User: What surface does the nanobody cover on this viral A-type inclusion protein from Salibacter?

The target sequence is MKKIITGVAILALAACGNSSSKKNDENQGERKKLMEDVMALHDKYMPQMDSLKNLNNRLGTQLDSVVKDSAMTIEFENARTQLENASEGMMDWMRNFEKPADSVKKEEAINYLNDQKQLMENVGVEMEKSMHRADSLLNLSKKK

The starting nanobody is EVQLVESGGGLVQAGGSLRLSCVASGITFGSYWTAWYRQPPGNERDWVATIFSGFTSYADSVKGRFTVSRDNAKNTLYLQMNSLEPEDTATYYCWDFRHDIWGQGTLVTVSS

Backbone model:
């Protein structure tokens, strides 16, 4: 499995000196904004982790007691795996994310945060897709 | 060895307040992701609040009533719970994301 941090050498950039320029202040504002964006994505998707778990358990209950069709059994098992993979994707991202130190060069910190923001958005898309699929299967099994 | 120990739970009347603590040993919380979760009786574990660096985040059901904070000098995570409701009854767990470890939990019972 590739690490979430894609080739950014954050520690190598710790030697930057202080600056009081207006351009430097604008870059500090951009870093702060990106950190806020990352936290907003966390706030959006972290509650969905509980939903992934709930849906996975509900699919399991239906498999044990109601679902008898072998093709539908495969669909339920695949949906459970997709929920589990989405949950692990979020956990892996959180394990590997590091807030850039203040001493890291601003351009490198901004690039890292943009990359991490994109990775988190991708994780969120997979979470939403897996939940939609699980909901659809649970609604179908109720009609049978 | 790494350990998280929650405390501060108990029985409280609706409208009351409690402050939960989670003390870490063997690791340092620092600025990394740490969180409070809760497990209501007969239910799954639900996210309550997260703290990461200077940022906090809350589940909708507790916004405005609960406050998460961290005291790095004491290596302790806190959850201040105000205006408690019977629906807040649960075992509350501290979770350290970086090490993926949980505490043993502390029981909060809110009676009407």
């Amino acid at each position: 499995m590739k690490k979430i941090i894609t080739g950014v050498a954050i520690l190598a950039l710790a030697a930057c000196g202080n600056s009081s320029s207006k351009k430097n202040d604008e870059n500090q504002g951009e870093r702060k904004k990106l950190m806020e964006d990352v936290m907003a994505l966390h706030d959006k998707y972290m509650p969905q982790m509980d939903s992934l778990k709930n849906l996975n358990n509900r699919l399991g209950t239906q498999l044990d007691s109601v679902v008898k069709d072998s093709a539908m059994t495969i669909e339920f098992e695949n949906a459970r795996t997709q929920l589990e993979n989405a949950s692990e994707g979020m956990m892996d991202w959180m394990r590997n994310f590091e807030k850039p130190a203040d001493s890291v060069k601003k351009e490198e910190a901004i690039n890292y945060l943009n990359d991490q923001k994109q990775l988190m958005e991708n994780v969120g898309v997979e979470m939403e897709k897996s939940m939609h699929r699980a909901d659809s299967l649970l609604n179908l099994s109720k009609k049978k | 060895e790494v350990q998280l120990v929650e405390s501060g739970g108990g029985l409280v009347q609706a409208g009351g307040s409690l402050r939960l603590s989670c003390v870490a040993s063997g690791i340092t919380f620092g600025s990394y992701w740490t969180a409070w979760y809760r497990q209501p009786p007969g239910n799954e574990r639900d996210w309550v609040a997260t703290i990461f660096s200077g940022f906090t985040s809350y589940a909708d059901s507790v916004k405005g009533r609960f406050t998460v904070s961290r005291d790095n000098a004491k290596n302790t995570l806190y959850l201040q719970m105000n205006s408690l409701e019977p629906e807040d009854t649960a075992t509350y767990y501290c979770w350290d994301f970086r090490h993926d470890i949980w505490g043993q939990g502390t029981l909060v019972t809110v009676s009407s």

Model: It covers a methionine-rich helical face, including target M35, M39, M46 and M94, bordered by charged residues and a loop beginning at F97. Numbering is sequential along each chain, with no antibody scheme. All structures and binding outcomes here are predicted, not measured.

User: Is the interaction likely to be reinforced by R to K at binder position 98?

Model: Yes, likely reinforced. In CDR3, the arginine has no steady partner, while the lysine forms a salt bridge with target E98. Both are positive, so the gain probably comes from how the charge is placed. K98 is kept.

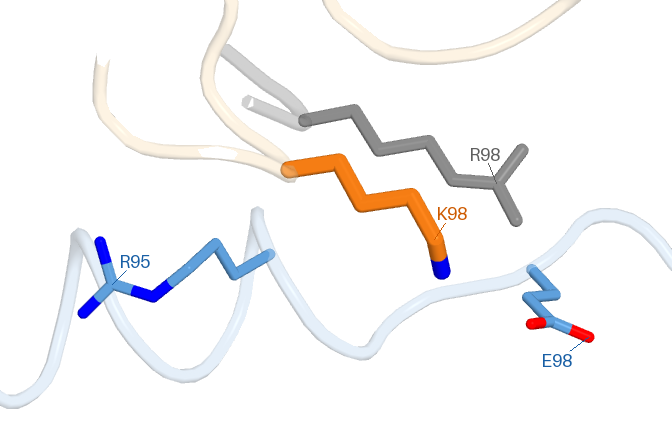
R to K at position 98 near target R95 and E98, with the old side chain gray, the new one orange and target residues blue. In every panel, a dashed line is a polar contact in that particular model; a bond that most other predictions lack is treated as absent in the text.

User: Does W to F at position 33 render the binder less effective?

Model: No, it is predicted to be far more effective. Both CDR1 rings lie against target M39, H42, W93, M94 and F97. Phenylalanine gives up a hydrogen bond to the M94 backbone, but the smaller ring may let the binder settle better: binder E44 gains a salt bridge with target K53. F33 is kept.

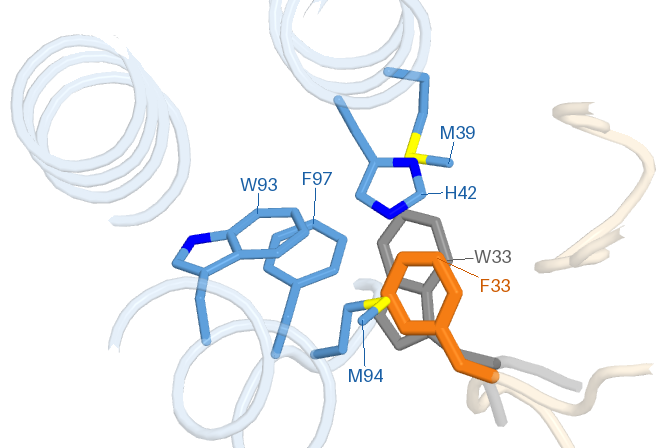
W to F at position 33 among target M39, H42, W93, M94 and F97.

User: Where does Y to S at position 58 land relative to the best design so far?

Model: Far below it in the predictions. The CDR2 tyrosine only grazes target D43 and P47, serine has no steady contact, and binder R45 loses its backbone hydrogen bond to target K53. Such light contacts hardly explain the drop; the ring may support the binder's own shape.

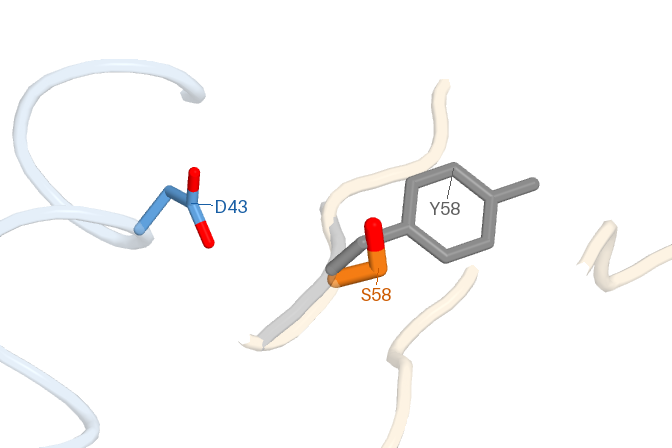
Y to S at position 58 near target D43, with the old binder laid onto the new pose.

User: Does binding go down after F to Y at position 52, S to A at 57, Y to L at 58 and F to L at 97?

Model: Yes, predicted binding goes down sharply. Binder Y52 adds hydrogen bonds to the target loop's backbone, but A57 cannot keep serine's bond to target D43. The pose shifts, and binder E44, R45 and D46 all lose their links to target K53. No single replacement can be blamed.

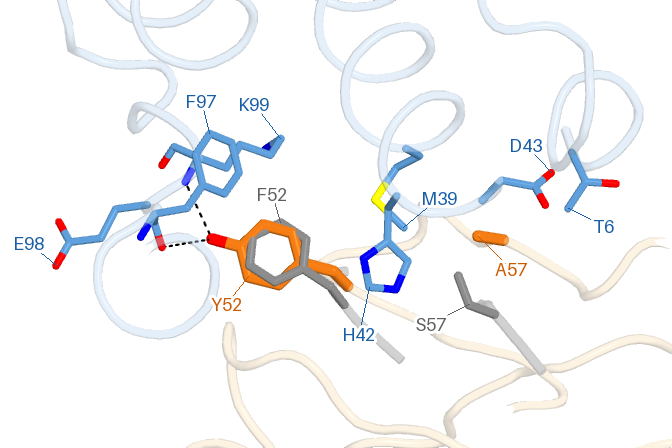
F to Y at position 52 and S to A at 57, with target M39, D43, F97 and K99.

User: Does complementarity improve with F to Y at positions 33 and 52, Y to H at 58 and K to S at 98?

Model: No, predicted binding is much worse, with no reliable placement on the target. Two rings in largely nonpolar surroundings acquire hydroxyls, and serine cannot form the salt bridge to target E98, but these effects cannot be separated.

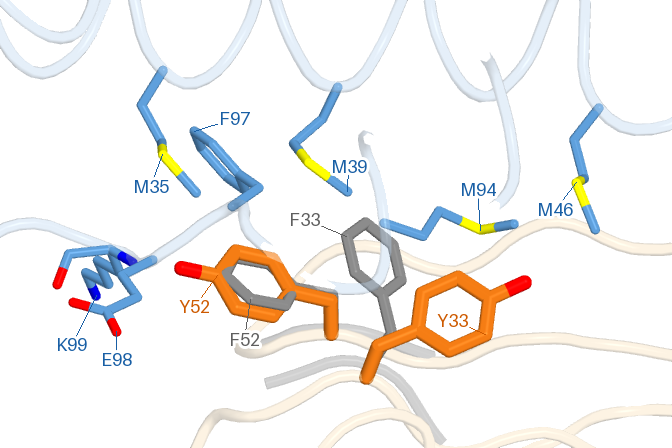
F to Y at positions 33 and 52, laid onto the earlier pose near target M35, M39, M94 and F97.

User: Weaker or stronger: Y to S at position 32, G to S at 54, S to A at 57 and K to R at 98?

Model: Much weaker in the prediction, which finds no convincing pose. Binder Y32 and G54 have no steady contacts to lose, whereas S57 bonds to target D43 and K98 pairs with target E98. Disturbing those polar links may matter, as may altered loop shapes.

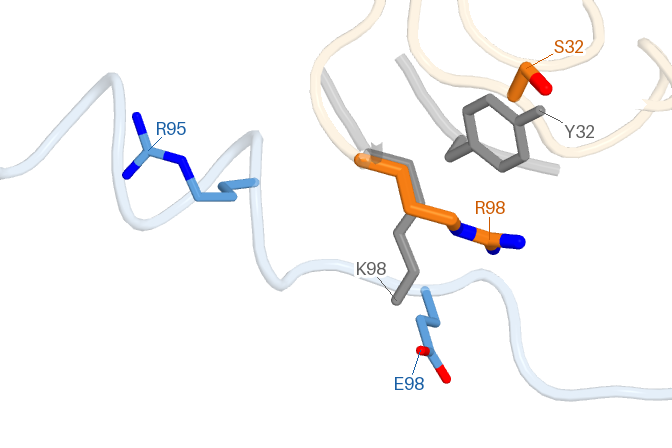
K to R at position 98 and Y to S at 32, laid onto the earlier pose near target R95 and E98.

User: Is the interaction likely to be reinforced by F to L at positions 52 and 97, S to G at 53 and S to R at 57?

Model: No, likely undermined. Binder R57 forms a salt bridge with target D43, and G53 bonds to target K99 through backbone. However, L52 loses target M39, E98 and K99, and L97 loses M91. The new charge pair apparently cannot offset the combined losses.

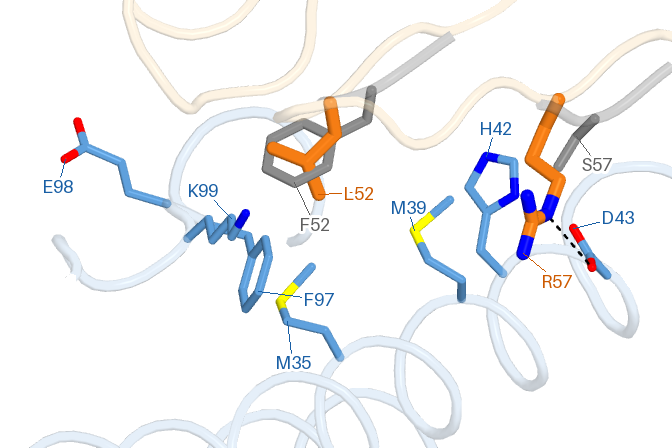
F to L at position 52 and S to R at 57, with target M35, M39, D43 and F97.

User: Does F to I at position 55 make the binder less effective?

Model: Yes, far less effective in the prediction. The CDR2 phenylalanine spreads over target M35, E36 and M39, while isoleucine reaches only M39. Binder E44 also loses its salt bridge to target K53. Hydrophobicity alone seems insufficient here.

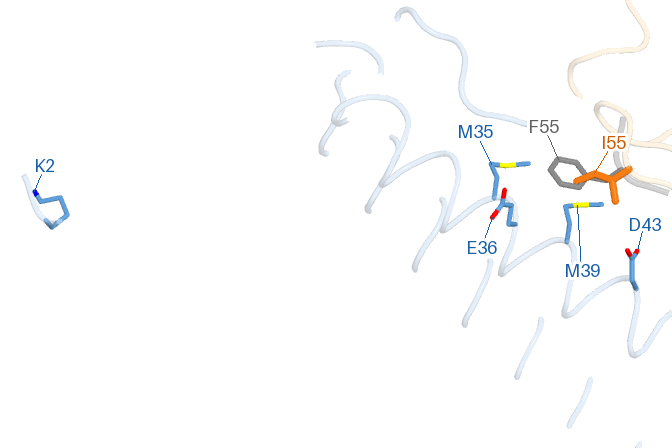
F to I at position 55 beside target M35, E36 and M39.

User: Where does the variant with F to Y at position 33, T to F at 50, F to E at 55 and T to Y at 56 land?

Model: Far below the best design so far, with no dependable predicted pose. Glutamate at 55 would put a negative charge by target E36 and the methionines, while large rings replace threonines that just brush the target. Repulsion and crowding are both plausible.

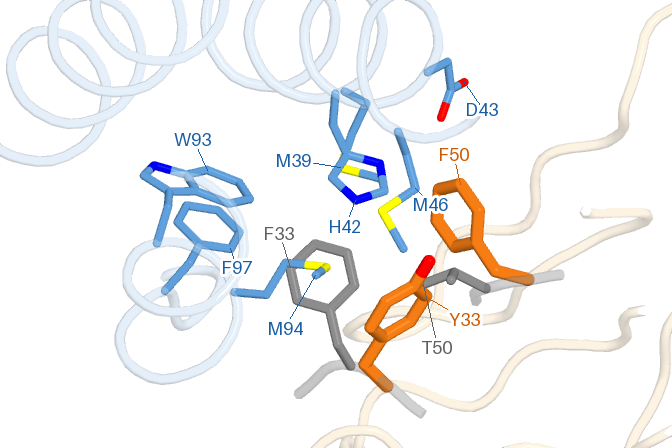
F to Y at position 33 and T to F at 50, with target M39, H42, M46 and W93.

User: After F to T at position 55 alone, does binding go down?

Model: Yes, predicted binding falls steeply, and the binder finds no clear seat. Small, polar threonine presumably cannot cover target M35, E36 and M39 as the ring does.

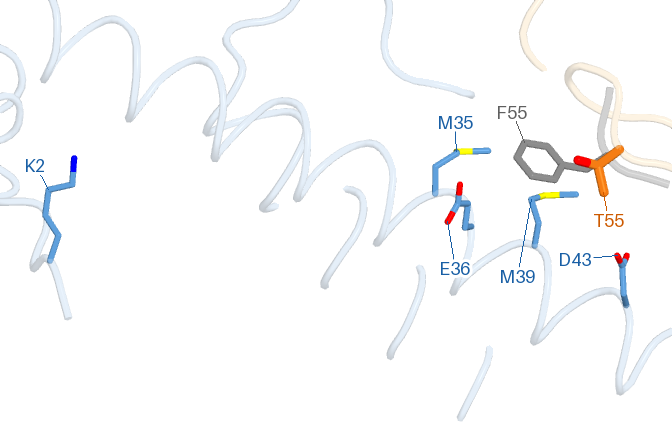
F to T at position 55 beside target M35, E36 and M39.

User: Does the fit improve with S to Y at position 31, F to Y at 52, S to K at 57 and K to Y at 98?

Model: No, modelled binding worsens greatly, and the pose is uncertain. Lysine at 57 could in principle pair with target D43, but the variant removes the charge facing target E98 and adds bulk near the target loop. Individual effects are unresolved.

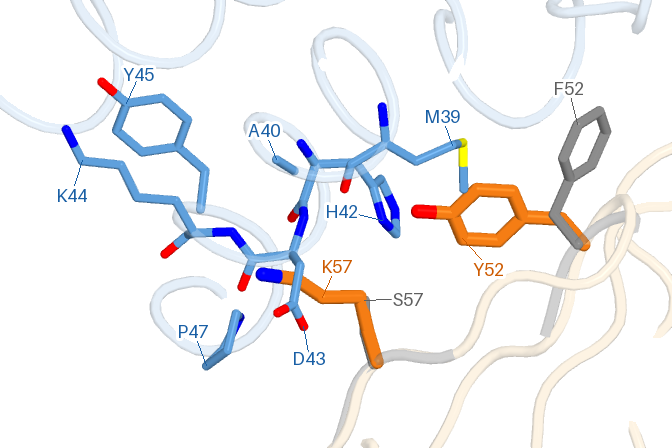
F to Y at position 52 and S to K at 57, laid onto the earlier pose near target M39, H42 and D43.

User: Weaker or stronger: only K to Y at position 98?

Model: Predicted to be much weaker, again without a trustworthy pose. Neutral tyrosine cannot form lysine's salt bridge with target E98, suggesting that a flexible, positive side chain suits this spot.

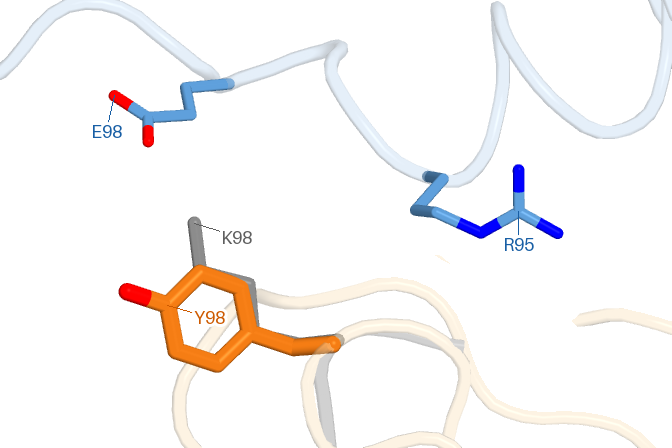
K to Y at position 98, laid onto the earlier pose near target R95 and E98.

User: Is the interaction likely to be reinforced by S to P at position 31, Y to G at 32, F to I at 52 and G to D at 54?

Model: Yes, likely reinforced. Where serine only skims target K99, binder P31 rests against E98 and makes a backbone-to-backbone hydrogen bond with K99. Binder I52 retains most of the ring's contacts, G32 lightly meets the loop, and D54 has no steady partner. Binder T50 also gains a hydrogen bond to target H42. A closer fit to the loop may help, though credit belongs to the set. All four are kept.

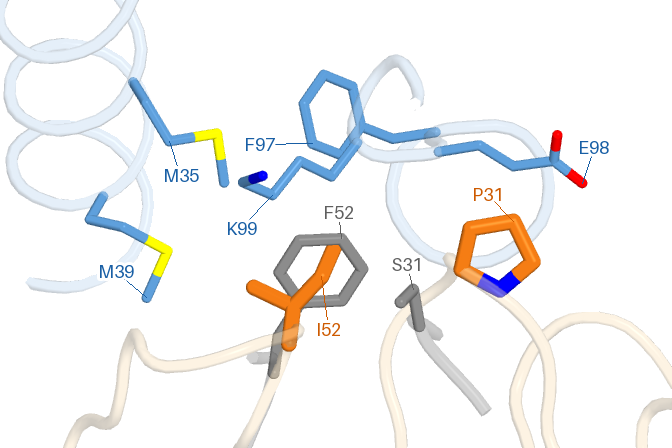
F to I at position 52 and S to P at 31, with target M35, M39, F97, E98 and K99.

User: In this background, does F to I at position 55 leave the binder less effective?

Model: Yes, far less effective by prediction. Isoleucine holds target M35 and M39 but loses the ring's contacts with E36 and K99. Both backgrounds point to a need for a broad, flat side chain.

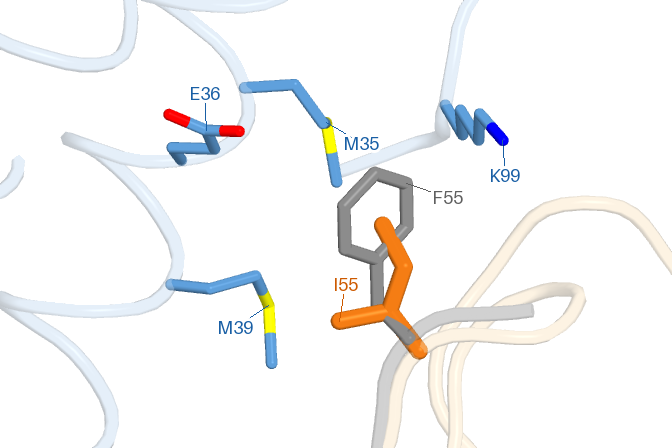
F to I at position 55 with target M35, E36, M39 and K99.

User: Where do P to L at position 31, G to L at 32, T to P at 50 and K to R at 98 put the design?

Model: Far below the best design so far, with no credible predicted arrangement. Proline removes the hydroxyl available to bond with target H42 and may distort the binder's strand, while two leucines could crowd the target loop. The cause is not isolated.

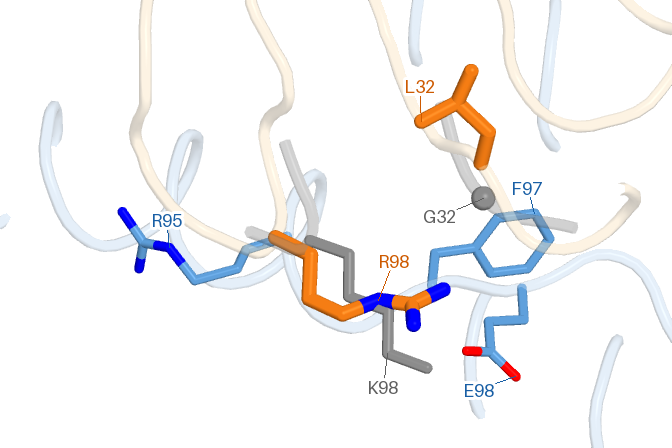
K to R at position 98 and G to L at 32, laid onto the earlier pose near target R95, F97 and E98.

User: Does binding go down after F to Y at position 33 alone?

Model: No, predicted binding stays about level. Tyrosine gains a hydrogen bond to target H42 but loses contact with M39 and F97. Binder T50 loses its own bond to H42, while binder D54 gains a salt bridge with target K99. These trades seem to cancel, and F33 stays.

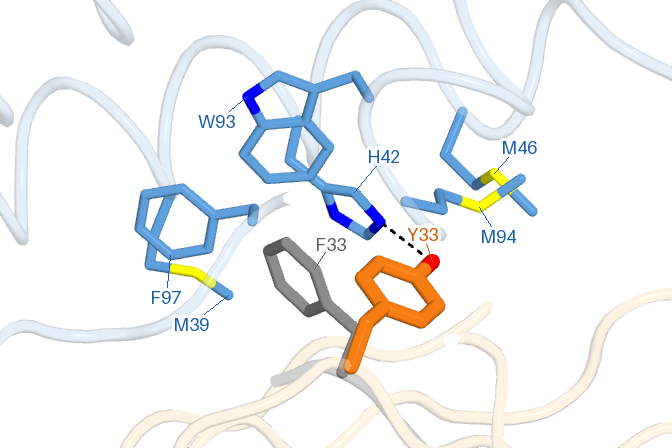
F to Y at position 33 among target M39, H42, W93, M94 and F97.

User: Does complementarity improve with P to R at position 31, I to L at 52, F to S at 97 and K to R at 98?

Model: Yes, predicted binding improves. Binder R31 preserves the backbone pairing with target K99, adds a salt bridge to E98 and reaches A101. Binder R98 also pairs with E98 and bonds to the target's R95 backbone. Binder S97 trades nonpolar contact with target M91 and M94 for a hydrogen bond to the M94 backbone, while L52 keeps only target M39 and F97. The richer polar network may outweigh the lost packing, and all four are kept.

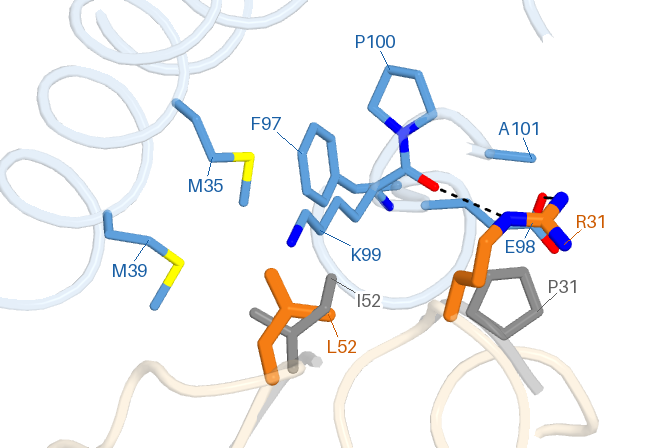
I to L at position 52 and P to R at 31, with target M39, F97, E98, K99 and A101.

User: Which design is best overall?

Model: That last variant, which has a confidently modelled interface and is predicted to bind far better than the start. It carries R31, G32, F33, L52, D54 and S97, with position 98 back at arginine.

Its sequence is EVQLVESGGGLVQAGGSLRLSCVASGITFGRGFTAWYRQPPGNERDWVATILSDFTSYADSVKGRFTVSRDNAKNTLYLQMNSLEPEDTATYYCWDSRHDIWGQGTLVTVSS

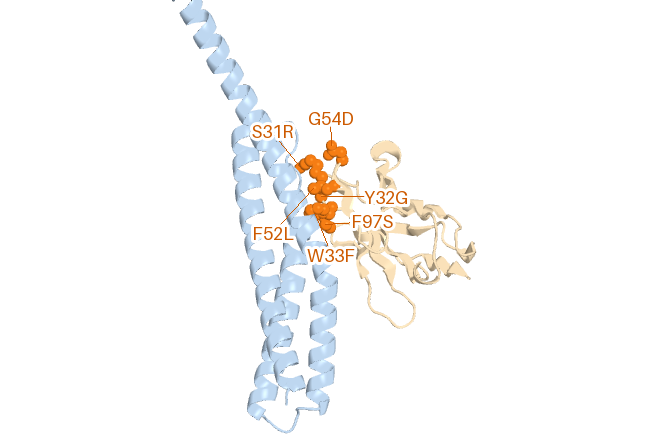
The final complex, with the target pale blue, the binder pale orange and side chains that differ from the start as orange spheres.

User: What does this target want from a binder?

Model: The predictions favor aromatic cover for its methionines. At binder position 33, against target M39, H42, W93, M94 and F97, phenylalanine beats tryptophan, and tyrosine is tolerated. Position 55 favors phenylalanine over target M35, E36 and M39. Position 52 can be aliphatic in suitable combinations, and framework Y37 and W47 cover target M46.

Around this core, they favor positive side chains at binder 31 and 98 facing target E98, backbone pairing with target K99, and a hydrogen bond from binder S57 to target D43. Lysine is better at 98 as a lone replacement, although arginine works in the final combination.

They argue against smaller or polar residues at 55, tyrosine at 98, and trimming binder Y58 to serine, however light its contacts look.